# Mutating a minibinder against bacterial dUTP diphosphatase

A tyrosine stands out at this site on bacterial dUTP diphosphatase, an enzyme that hydrolyzes dUTP. It offers both an aromatic face and a hydroxyl, with acidic residues nearby and nonpolar strand residues beyond. A 90-residue helical minibinder was modelled against this surface. Every structure and outcome here came from prediction, not from experiment.

Target sequence: MKFYKVSLENYQKFRENNAEIEYQNIFLPRRSTTYAAGYDFFAPFDILIKKGETKIIPTGIKCELDPDKVLLLFVRSSLGIKKHLSLANGTGVIDADYFNNESNEGHILAAITNNGDEDIIIEKGQHFIQGVIIKYFITEDDETSTLRTGGIGSTNK

Starting binder: GAREEAKRLIREMLRAMDRGEKGLAREVLRAIKELQRENPGFDVDLLVALLYGLMFQGLSLEQVFNAINEDDLNEDEREIFRELRAEFLQ

The two are predicted to dock like this:
């Protein structure tokens, strides 16, 4: 499992001006302490989210996951509590099937809603979302996994 | 032309994703890529990348259509986006 930057070409699709400068300064998500569960994502640019607006932020990040792992995304607690920001769908769910997909390379897009009374600026380099990687399980009678892996994925390792 | 065919395919992709049929959606995505290969200069990459990525991550159709900024889209993409938004959010 690993965080990567998306290609510059992919990032440029979402950021017309100054994309190359922004891209050079994108840092991979990291944990702040030894036992932290969350990987902090850094704002790649100054983000203005007007009151009542949902804004799509291209993070410049993709995540390679083991098939039995999921990345869950959350707005940083300080922004959620004090500034009333949330992810539009509550919690982002990134599975292994998203990485390097044919449409967007697996580019993690954060759709953040401002539920508060004022416009919010997240400054470039601030932590704004966090990701937690957890193991998940499937039910014993799940036919979807069997059908998918039987055609493509050999378990011969 | 290419715009009308792209709109039809994108509609199909959105319906598949809304129903949770990711396998079908990926097949339709490949058809969209083929359409672009056959029509040099016709580009819907940003619109498709946004729609696919946001819906894959769990946003509803309503959330996706309300979150995408038309000003970021090229002319063909903007026209397709406006028409599909009208269809889905009626």
């Amino acid at each position: 499992m690993k965080f990567y930057k998306v290609s510059l070409e992919n990032y440029q699709k979402f950021r017309e001006n100054n994309a190359e400068i922004e891209y050079q300064n994108i840092f991979l998500p990291r944990r702040s302490t030894t036992y932290a569960a969350g990987y902090d994502f850094f704002a790649p640019f100054d983000i203005l989210i007007k009151k009542g607006e949902t804004k799509i932020i291209p993070t410049g990040i993709k995540c390679e996951l083991d098939p039995d792992k999921v990345l869950l995304l959350f707005v940083r607690s300080s922004l959620g509590i004090k500034k009333h920001l949330s992810l539009a769908n509550g919690t982002g769910v990134i599975d292994a099937d998203y990485f390097n997909n044919e449409s967007n390379e697996g580019h993690i897009l954060a759709a953040i809603t401002n539920n508060g009374d004022e416009d919010i600026i997240i400054e470039k380099g601030q932590h704004f979302i966090q990701g937690v990687i957890i193991k998940y399980f499937i039910t014993e009678d799940d036919e979807t996994s069997t059908l998918r892996t039987g055609g493509i994925g050999s378990t011969n390792k | 032309g290419a715009r009308e065919e792209a709109k039809r395919l994108i509609r199909e992709m959105l319906r598949a994703m809304d129903r949770g049929e990711k396998g079908l959606a990926r097949e339709v995505l490949r058809a969209i890529k083929e359409l672009q290969r056959e029509n040099p200069g016709f580009d819907v990459d940003l619109l498709v990348a946004l729609l696919y990525g946001l819906m894959f991550q769990g946003l509803s159709l309503e959330q996706v259509f309300n979150a995408i900024n038309e000003d970021d889209l090229n002319e063909d993409e903007r026209e397709i986006f406006r028409e599909l938004r009208a269809e889905f959010l009626q």

The binder's third helix lay across the target's Phe14, Ile56, Leu109 and that tyrosine, Tyr98, while its second helix faced the target's Asp95 and Glu102. Each round mutated the parent sequence, meaning the best binder so far, and was judged against it.

## Round 1: Ala49 to Glu, Leu54 to Ala

This pair gave a poorer predicted binder. On the third helix, Glu49 reached the target's Asn10 and Lys13 but lost alanine's backbone hydrogen bond to target Asn104. Ala54 only grazed the target's Ile56 and Leu109. Lost nonpolar contact may have outweighed the new polar links, though the mutations were not separated.

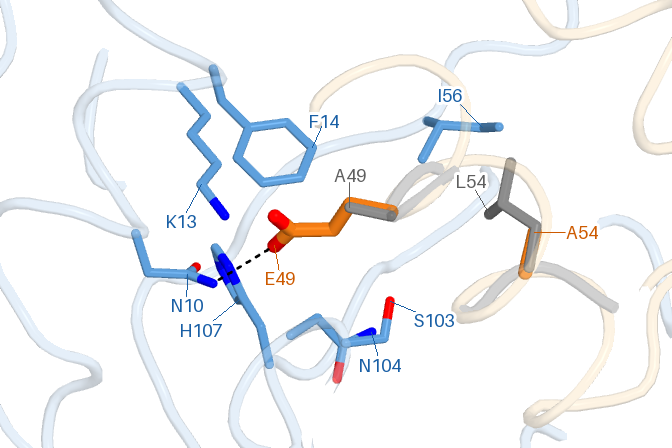
Ala49 to Glu and Leu54 to Ala near target Lys13, Phe14 and Ile56, with old side chains gray, new ones orange and target residues blue. Only one of the repeated predictions is pictured each time, with dashes for its possible hydrogen bonds; the text goes by what most predictions agree on, which may be fewer bonds.

## Round 2: Ala49 to Asn, Phe56 to His

Predicted binding was about the same. Asn49 hydrogen-bonded to the target's Ser103 and stayed against Asn104. Further along the helix, His56 kept phenylalanine's contact with target Tyr98 but not those with Asp95 and Asp97. The parent sequence stayed.

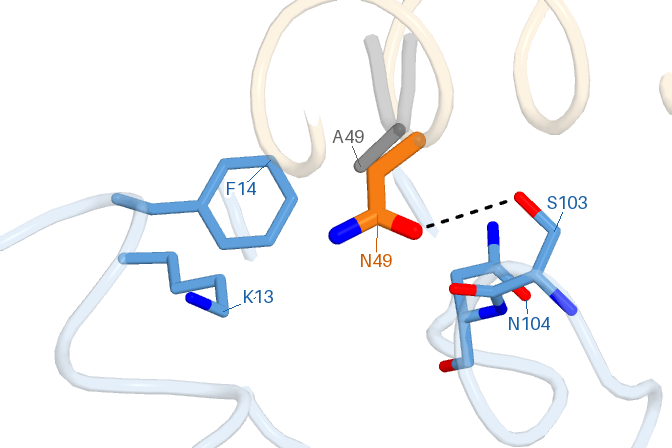
Ala49 to Asn beside target Ser103 and Asn104.

## Round 3: Leu50 to Trp, Gln57 to Tyr

The result was a far poorer predicted binder, which could not be placed reliably on the target. Leu50 had rested against the target's Phe14 and Ile56, while Gln57 had hydrogen-bonded to the backbone of target Leu109. Either large ring might have crowded the interface.

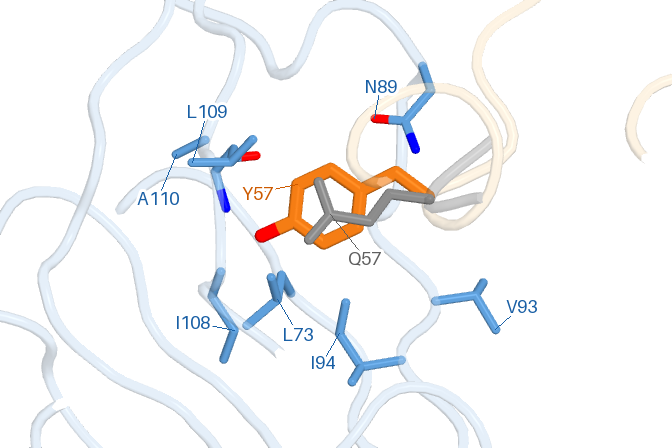
Gln57 to Tyr among target Asn89, Ile94 and Leu109.

## Round 4: Gln57 to Lys

Lysine alone made a far poorer predicted binder, again without a dependable docked position. Glutamine had nestled against the target's Ile94 and Tyr98 while bonding to the Leu109 backbone. A neutral amide probably suited this partly nonpolar spot better than a positive charge, which is costly to remove from water.

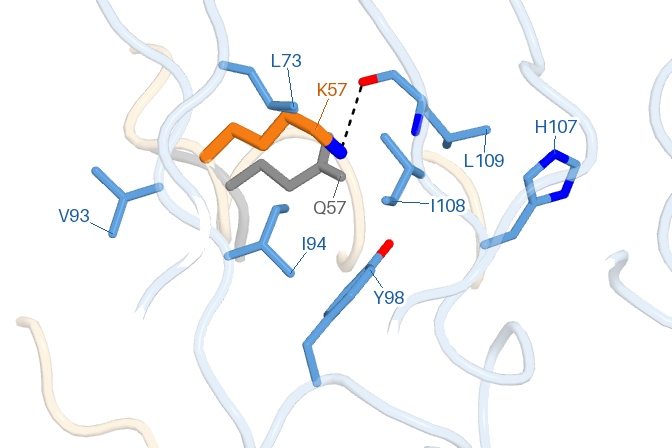
Gln57 to Lys near target Ile94, Tyr98 and Leu109.

## Round 5: Leu50 to Val

The variant was neither a better nor a poorer predicted binder, and was not kept. The shorter valine merely brushed the target's Phe14, Ile56 and Leu109, while binder Tyr52 gained contact with target Tyr98. Close packing at position 50 therefore seemed dispensable.

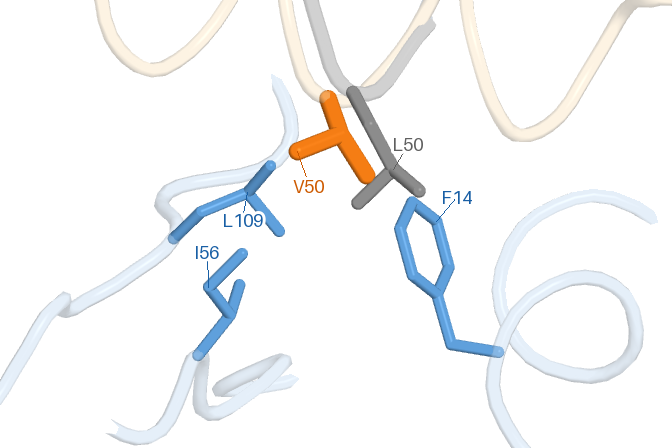
Leu50 to Val facing target Phe14, Ile56 and Leu109.

## Round 6: Lys22 to Arg

Arginine produced a better predicted binder, which became the parent sequence. On the second helix, lysine had formed a salt bridge with the target's Asp95, whereas arginine also reached Asp97. Its broad guanidinium group can donate hydrogen bonds in several directions, which plausibly suited the neighbouring carboxylates.

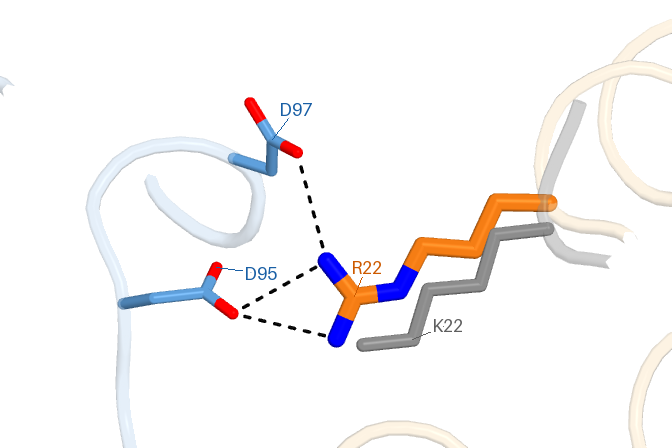
Lys22 to Arg beside target Asp95 and Asp97.

## Round 7: Tyr52 to Gly, Gln57 to Tyr

Together these made a far poorer predicted binder. Gly52 gave up the ring that had lain against the target's Asn101 and Ser103, and glycine also tends to weaken helices. Tyr57 kept the backbone bond to target Asn89 but lost glutamine's hydrogen bonds to Tyr98 and the Leu109 backbone. Either change could have been responsible.

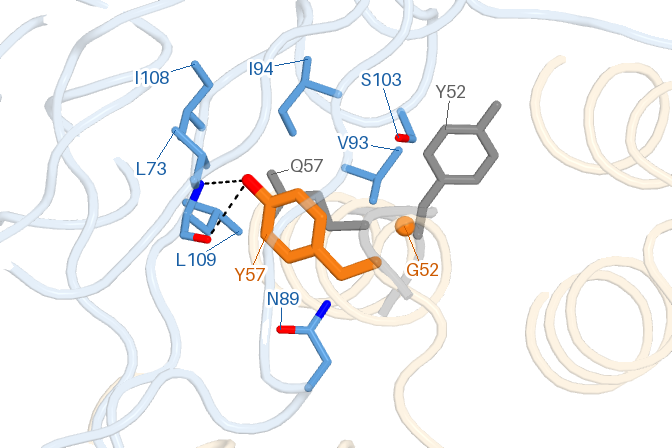
Gln57 to Tyr and Tyr52 to Gly, with target Asn89, Ile94, Ser103 and Leu109.

## Round 8: Leu29 to Val, Phe56 to Tyr

A better predicted binder emerged, and both mutations joined Arg22 in the parent sequence. Val29, on the second helix, touched the target's Glu102 and Ser103 as leucine had. Tyr56 stayed against target Tyr98 and added a hydrogen bond to Asp95. That bond was an appealing explanation, but neither mutation was tested alone. Meanwhile, binder Asp45 gained a salt bridge to target Lys13, and Arg22 lost its bridge to Asp97.

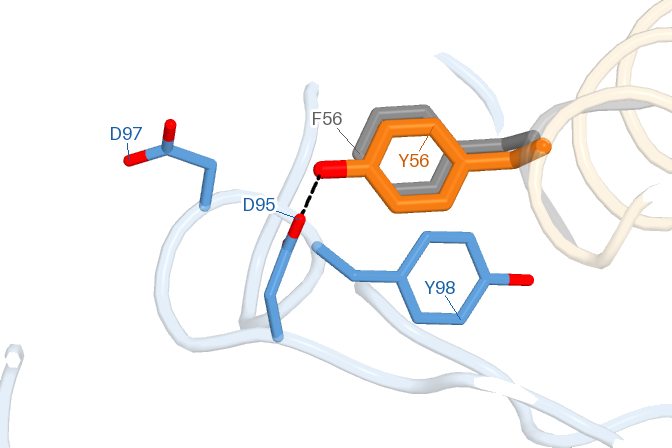
Phe56 to Tyr among target Asp95, Asp97 and Tyr98.

## Round 9: Leu54 to Tyr

This single mutation yielded a far poorer predicted binder with no trustworthy binding arrangement. Leucine had fitted against the target's Ile56 and Leu109, on its strands. A long, rigid ring with a polar tip probably matched that aliphatic patch badly.

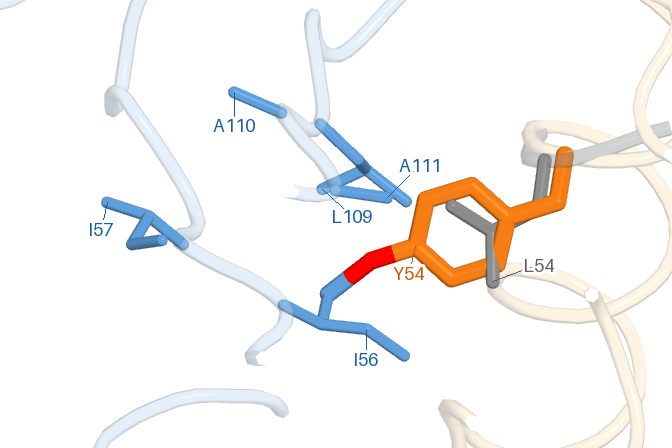
Leu54 to Tyr near target Ile56, Leu109 and Ala111.

## Round 10: Arg22 to Lys, Tyr56 to Met

The combination was a poorer predicted binder. Lys22 preserved the salt bridge to the target's Asp95. Met56 still touched target Tyr98 but lost both the hydrogen bond and the packing with Asp95. This was consistent with a preference for arginine and tyrosine here, without showing which mattered more.

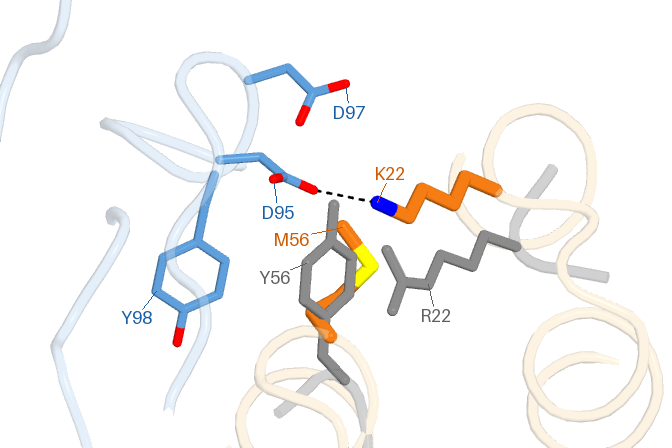
Tyr56 to Met and Arg22 to Lys around target Asp95, Asp97 and Tyr98.

## Round 11: Lys33 to Ile, Leu46 to Ile

These isoleucines left a poorer predicted binder. Ile33, on the second helix, leaned on the target's Glu102, which lysine had scarcely reached. Ile46, on the third, kept contact with target Lys13 but lost Phe14. That lost contact, or the removal of positive charge near an acidic loop, may have contributed.

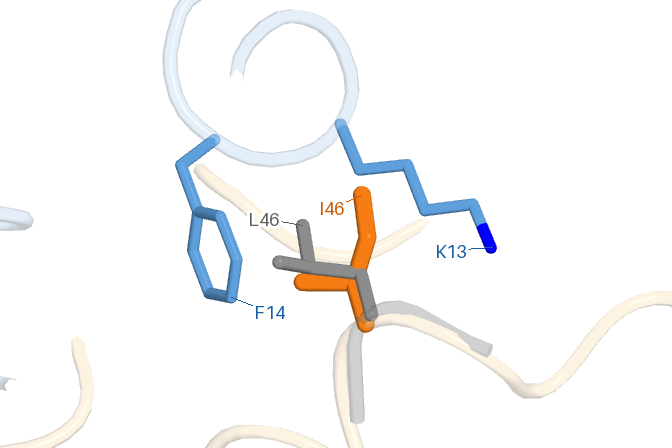
Leu46 to Ile beside target Lys13 and Phe14.

## Round 12: Gln57 to Glu, Leu59 to Ala

Here the outcome was a poorer predicted binder. Glu57 retained glutamine's contacts and added others with the target's Val93 and Leu109, so its contacts did not explain the decline, although burying a charge could have been costly. Ala59, in the loop after the third helix, gave up leucine's contact with target Ala88 and Ala111 and hardly reached Asn89.

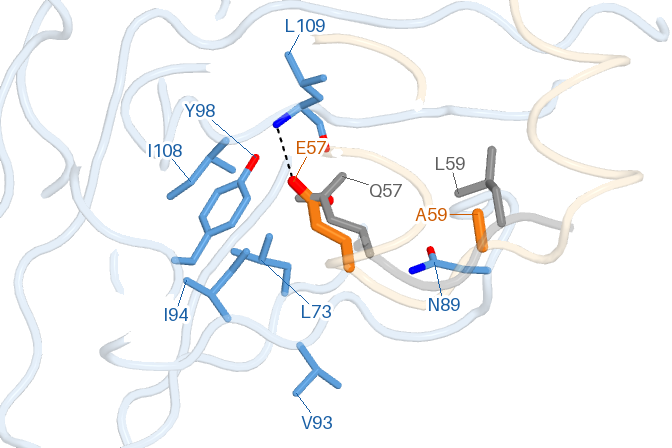
Gln57 to Glu, from the variant also carrying Leu59 to Ala, near target Asn89, Val93, Ile94 and Leu109.

## Round 13: Gly53 to Ser, Leu54 to His

The variant was a far poorer predicted binder, despite new contacts. Where glycine had made little contact, Ser53 hydrogen-bonded to the target's Tyr98 and touched Leu109. His54 met target Ile56, Leu109 and Ala111, but binder Ala49 lost its backbone bond to Asn104. A polar ring on a nonpolar patch, or crowding at position 53, may have been the cost.

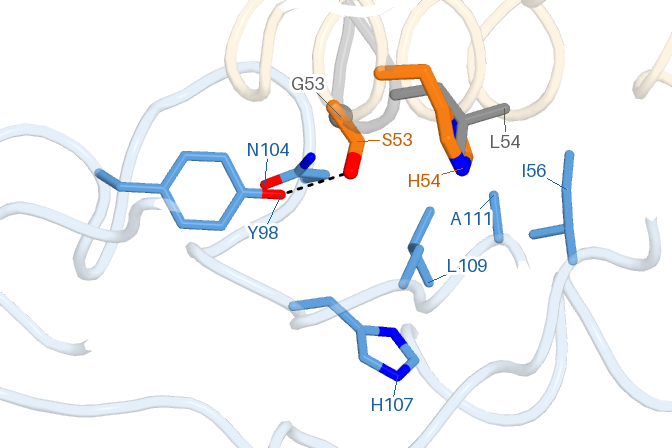
Leu54 to His and Gly53 to Ser against target Ile56, Tyr98, Leu109 and Ala111.

## Round 14: Leu50 to Ala, Leu54 to Asn

Replacing both leucines gave a far poorer predicted binder. Ala50 lost the target's Ile56 and only skimmed Phe14 and Leu109. Asn54 still touched target Ile56 and Leu109, but hydrocarbon side chains cannot satisfy an amide's hydrogen bonds. Valine had been tolerated at position 50, which cast suspicion on Asn54 without clearing the smaller alanine.

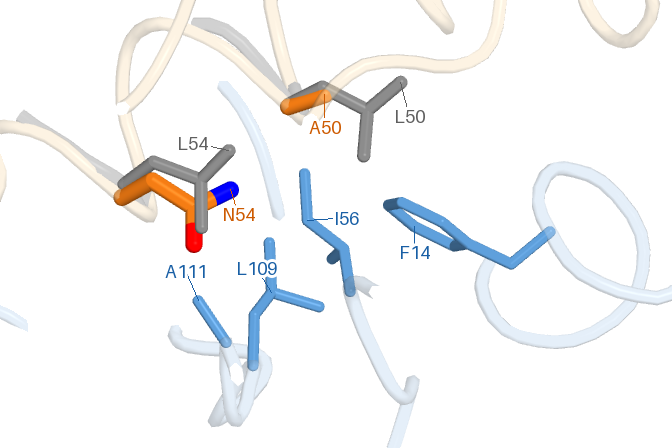
Leu54 to Asn and Leu50 to Ala over target Phe14, Ile56 and Leu109.

## Round 15: Ala49 to Glu, Gly53 to Leu

A far poorer predicted binder resulted. Glu49 again engaged the target's Asn10 and Lys13 at the expense of the backbone bond to Asn104. Leu53 pressed against target Tyr98, His107 and Leu109, while binder Tyr52 lost contact with Tyr98. The added bulk may have kept the helix from seating closely, though Glu49 could have shared the blame.

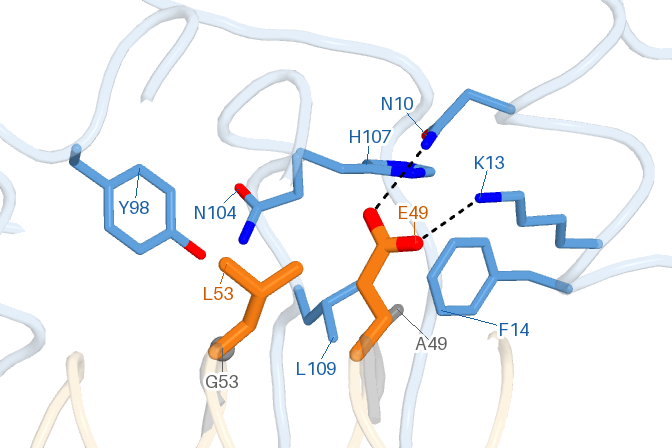
Ala49 to Glu and Gly53 to Leu, with target Asn10, Lys13, Tyr98, His107 and Leu109.

## Round 16: Arg30 to Leu, Ala49 to Gln

This was a comparable predicted binder, so the parent sequence was unchanged. Leu30 still touched the target's Glu102 without arginine's salt bridge, and binder Arg26 formed one instead, perhaps compensating. Gln49 exchanged the backbone bond to target Asn104 for a hydrogen bond to Asn10 and contact with Phe14.

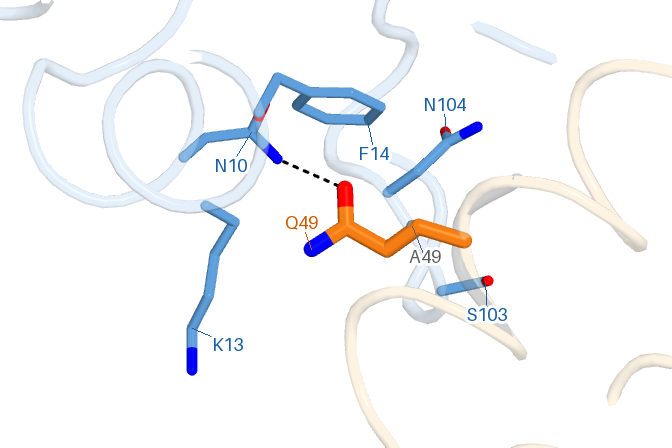
Ala49 to Gln near target Asn10, Phe14 and Asn104.

## Round 17: Tyr56 to Arg, Gln57 to Leu

The two mutations made a poorer predicted binder. Arg56 replaced tyrosine's hydrogen bond to the target's Asp95 with a salt bridge and stayed against Tyr98. Leu57 touched target Leu109, but its side chain could not bond to that backbone, and it lost Ile94. The new salt bridge apparently did not offset what the pair removed.

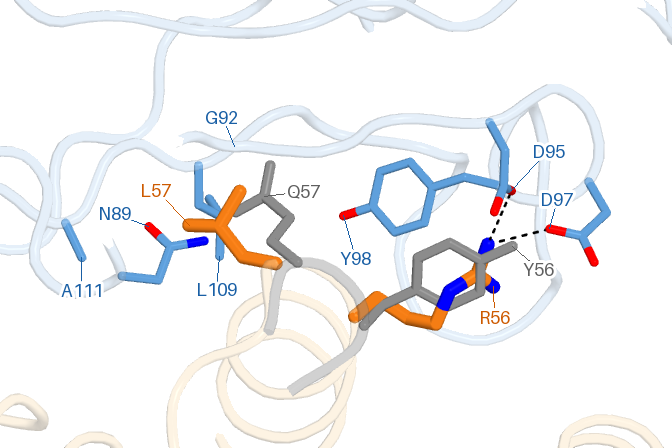
Gln57 to Leu and Tyr56 to Arg among target Asn89, Asp95, Tyr98 and Leu109.

## Round 18: Leu54 to Arg, Gln63 to Lys

This variant was a far poorer predicted binder, and its placement was too uncertain to interpret. Leu54 had covered the target's Ile56 and Leu109, and Gln63, on the fourth helix, had hydrogen-bonded to the backbone of target Ala88. A charge on the nonpolar patch was a likely problem, although Lys63 was never tested separately.

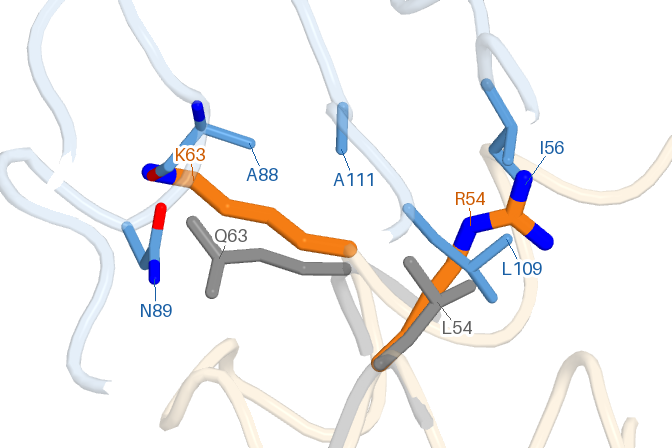
Leu54 to Arg and Gln63 to Lys, laid onto the parent sequence's pose, near target Ile56, Ala88 and Leu109.

## The final design

The best design came from round 8 and carried Lys22 to Arg, Leu29 to Val and Phe56 to Tyr. It was a far better predicted binder than the starting sequence, with a confidently modelled interface.

Final binder: GAREEAKRLIREMLRAMDRGERGLAREVVRAIKELQRENPGFDVDLLVALLYGLMYQGLSLEQVFNAINEDDLNEDEREIFRELRAEFLQ

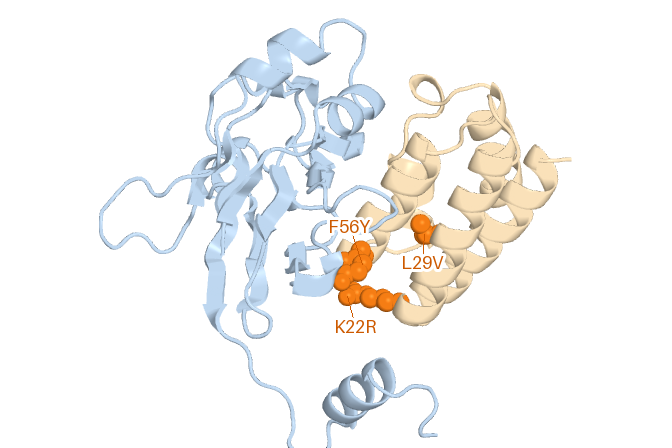
The final complex, with the target pale blue, the binder pale orange and the side chains that differ from the start as orange spheres.

## What this target wants from a binder

The predictions favored leucine at binder position 54, against the target's Ile56 and Leu109, and glutamine at 57, bonded to the Leu109 backbone. Every variant that replaced either was a poorer predicted binder, with Tyr54 and Lys57 each sufficient alone. On evidence from paired mutations only, the predictions also favored keeping Gly53 small and retaining the packing of binder Leu46, Tyr52 and Leu59.

Near the target's Asp95, they favored arginine at binder position 22 and, less certainly, tyrosine at 56, which arrived together with Val29. There was more freedom elsewhere on the binder: position 50 accepted valine, and variants with a neutral amide at 49 or leucine at 30 held level.

The changes to avoid were charges, polar groups or large rings at binder position 54, any loss of the amide at 57, and probably added bulk at 53. Extra contacts often accompanied poorer predicted binding, so what seemed to count was how well each side chain's size and chemistry matched the surface it faced.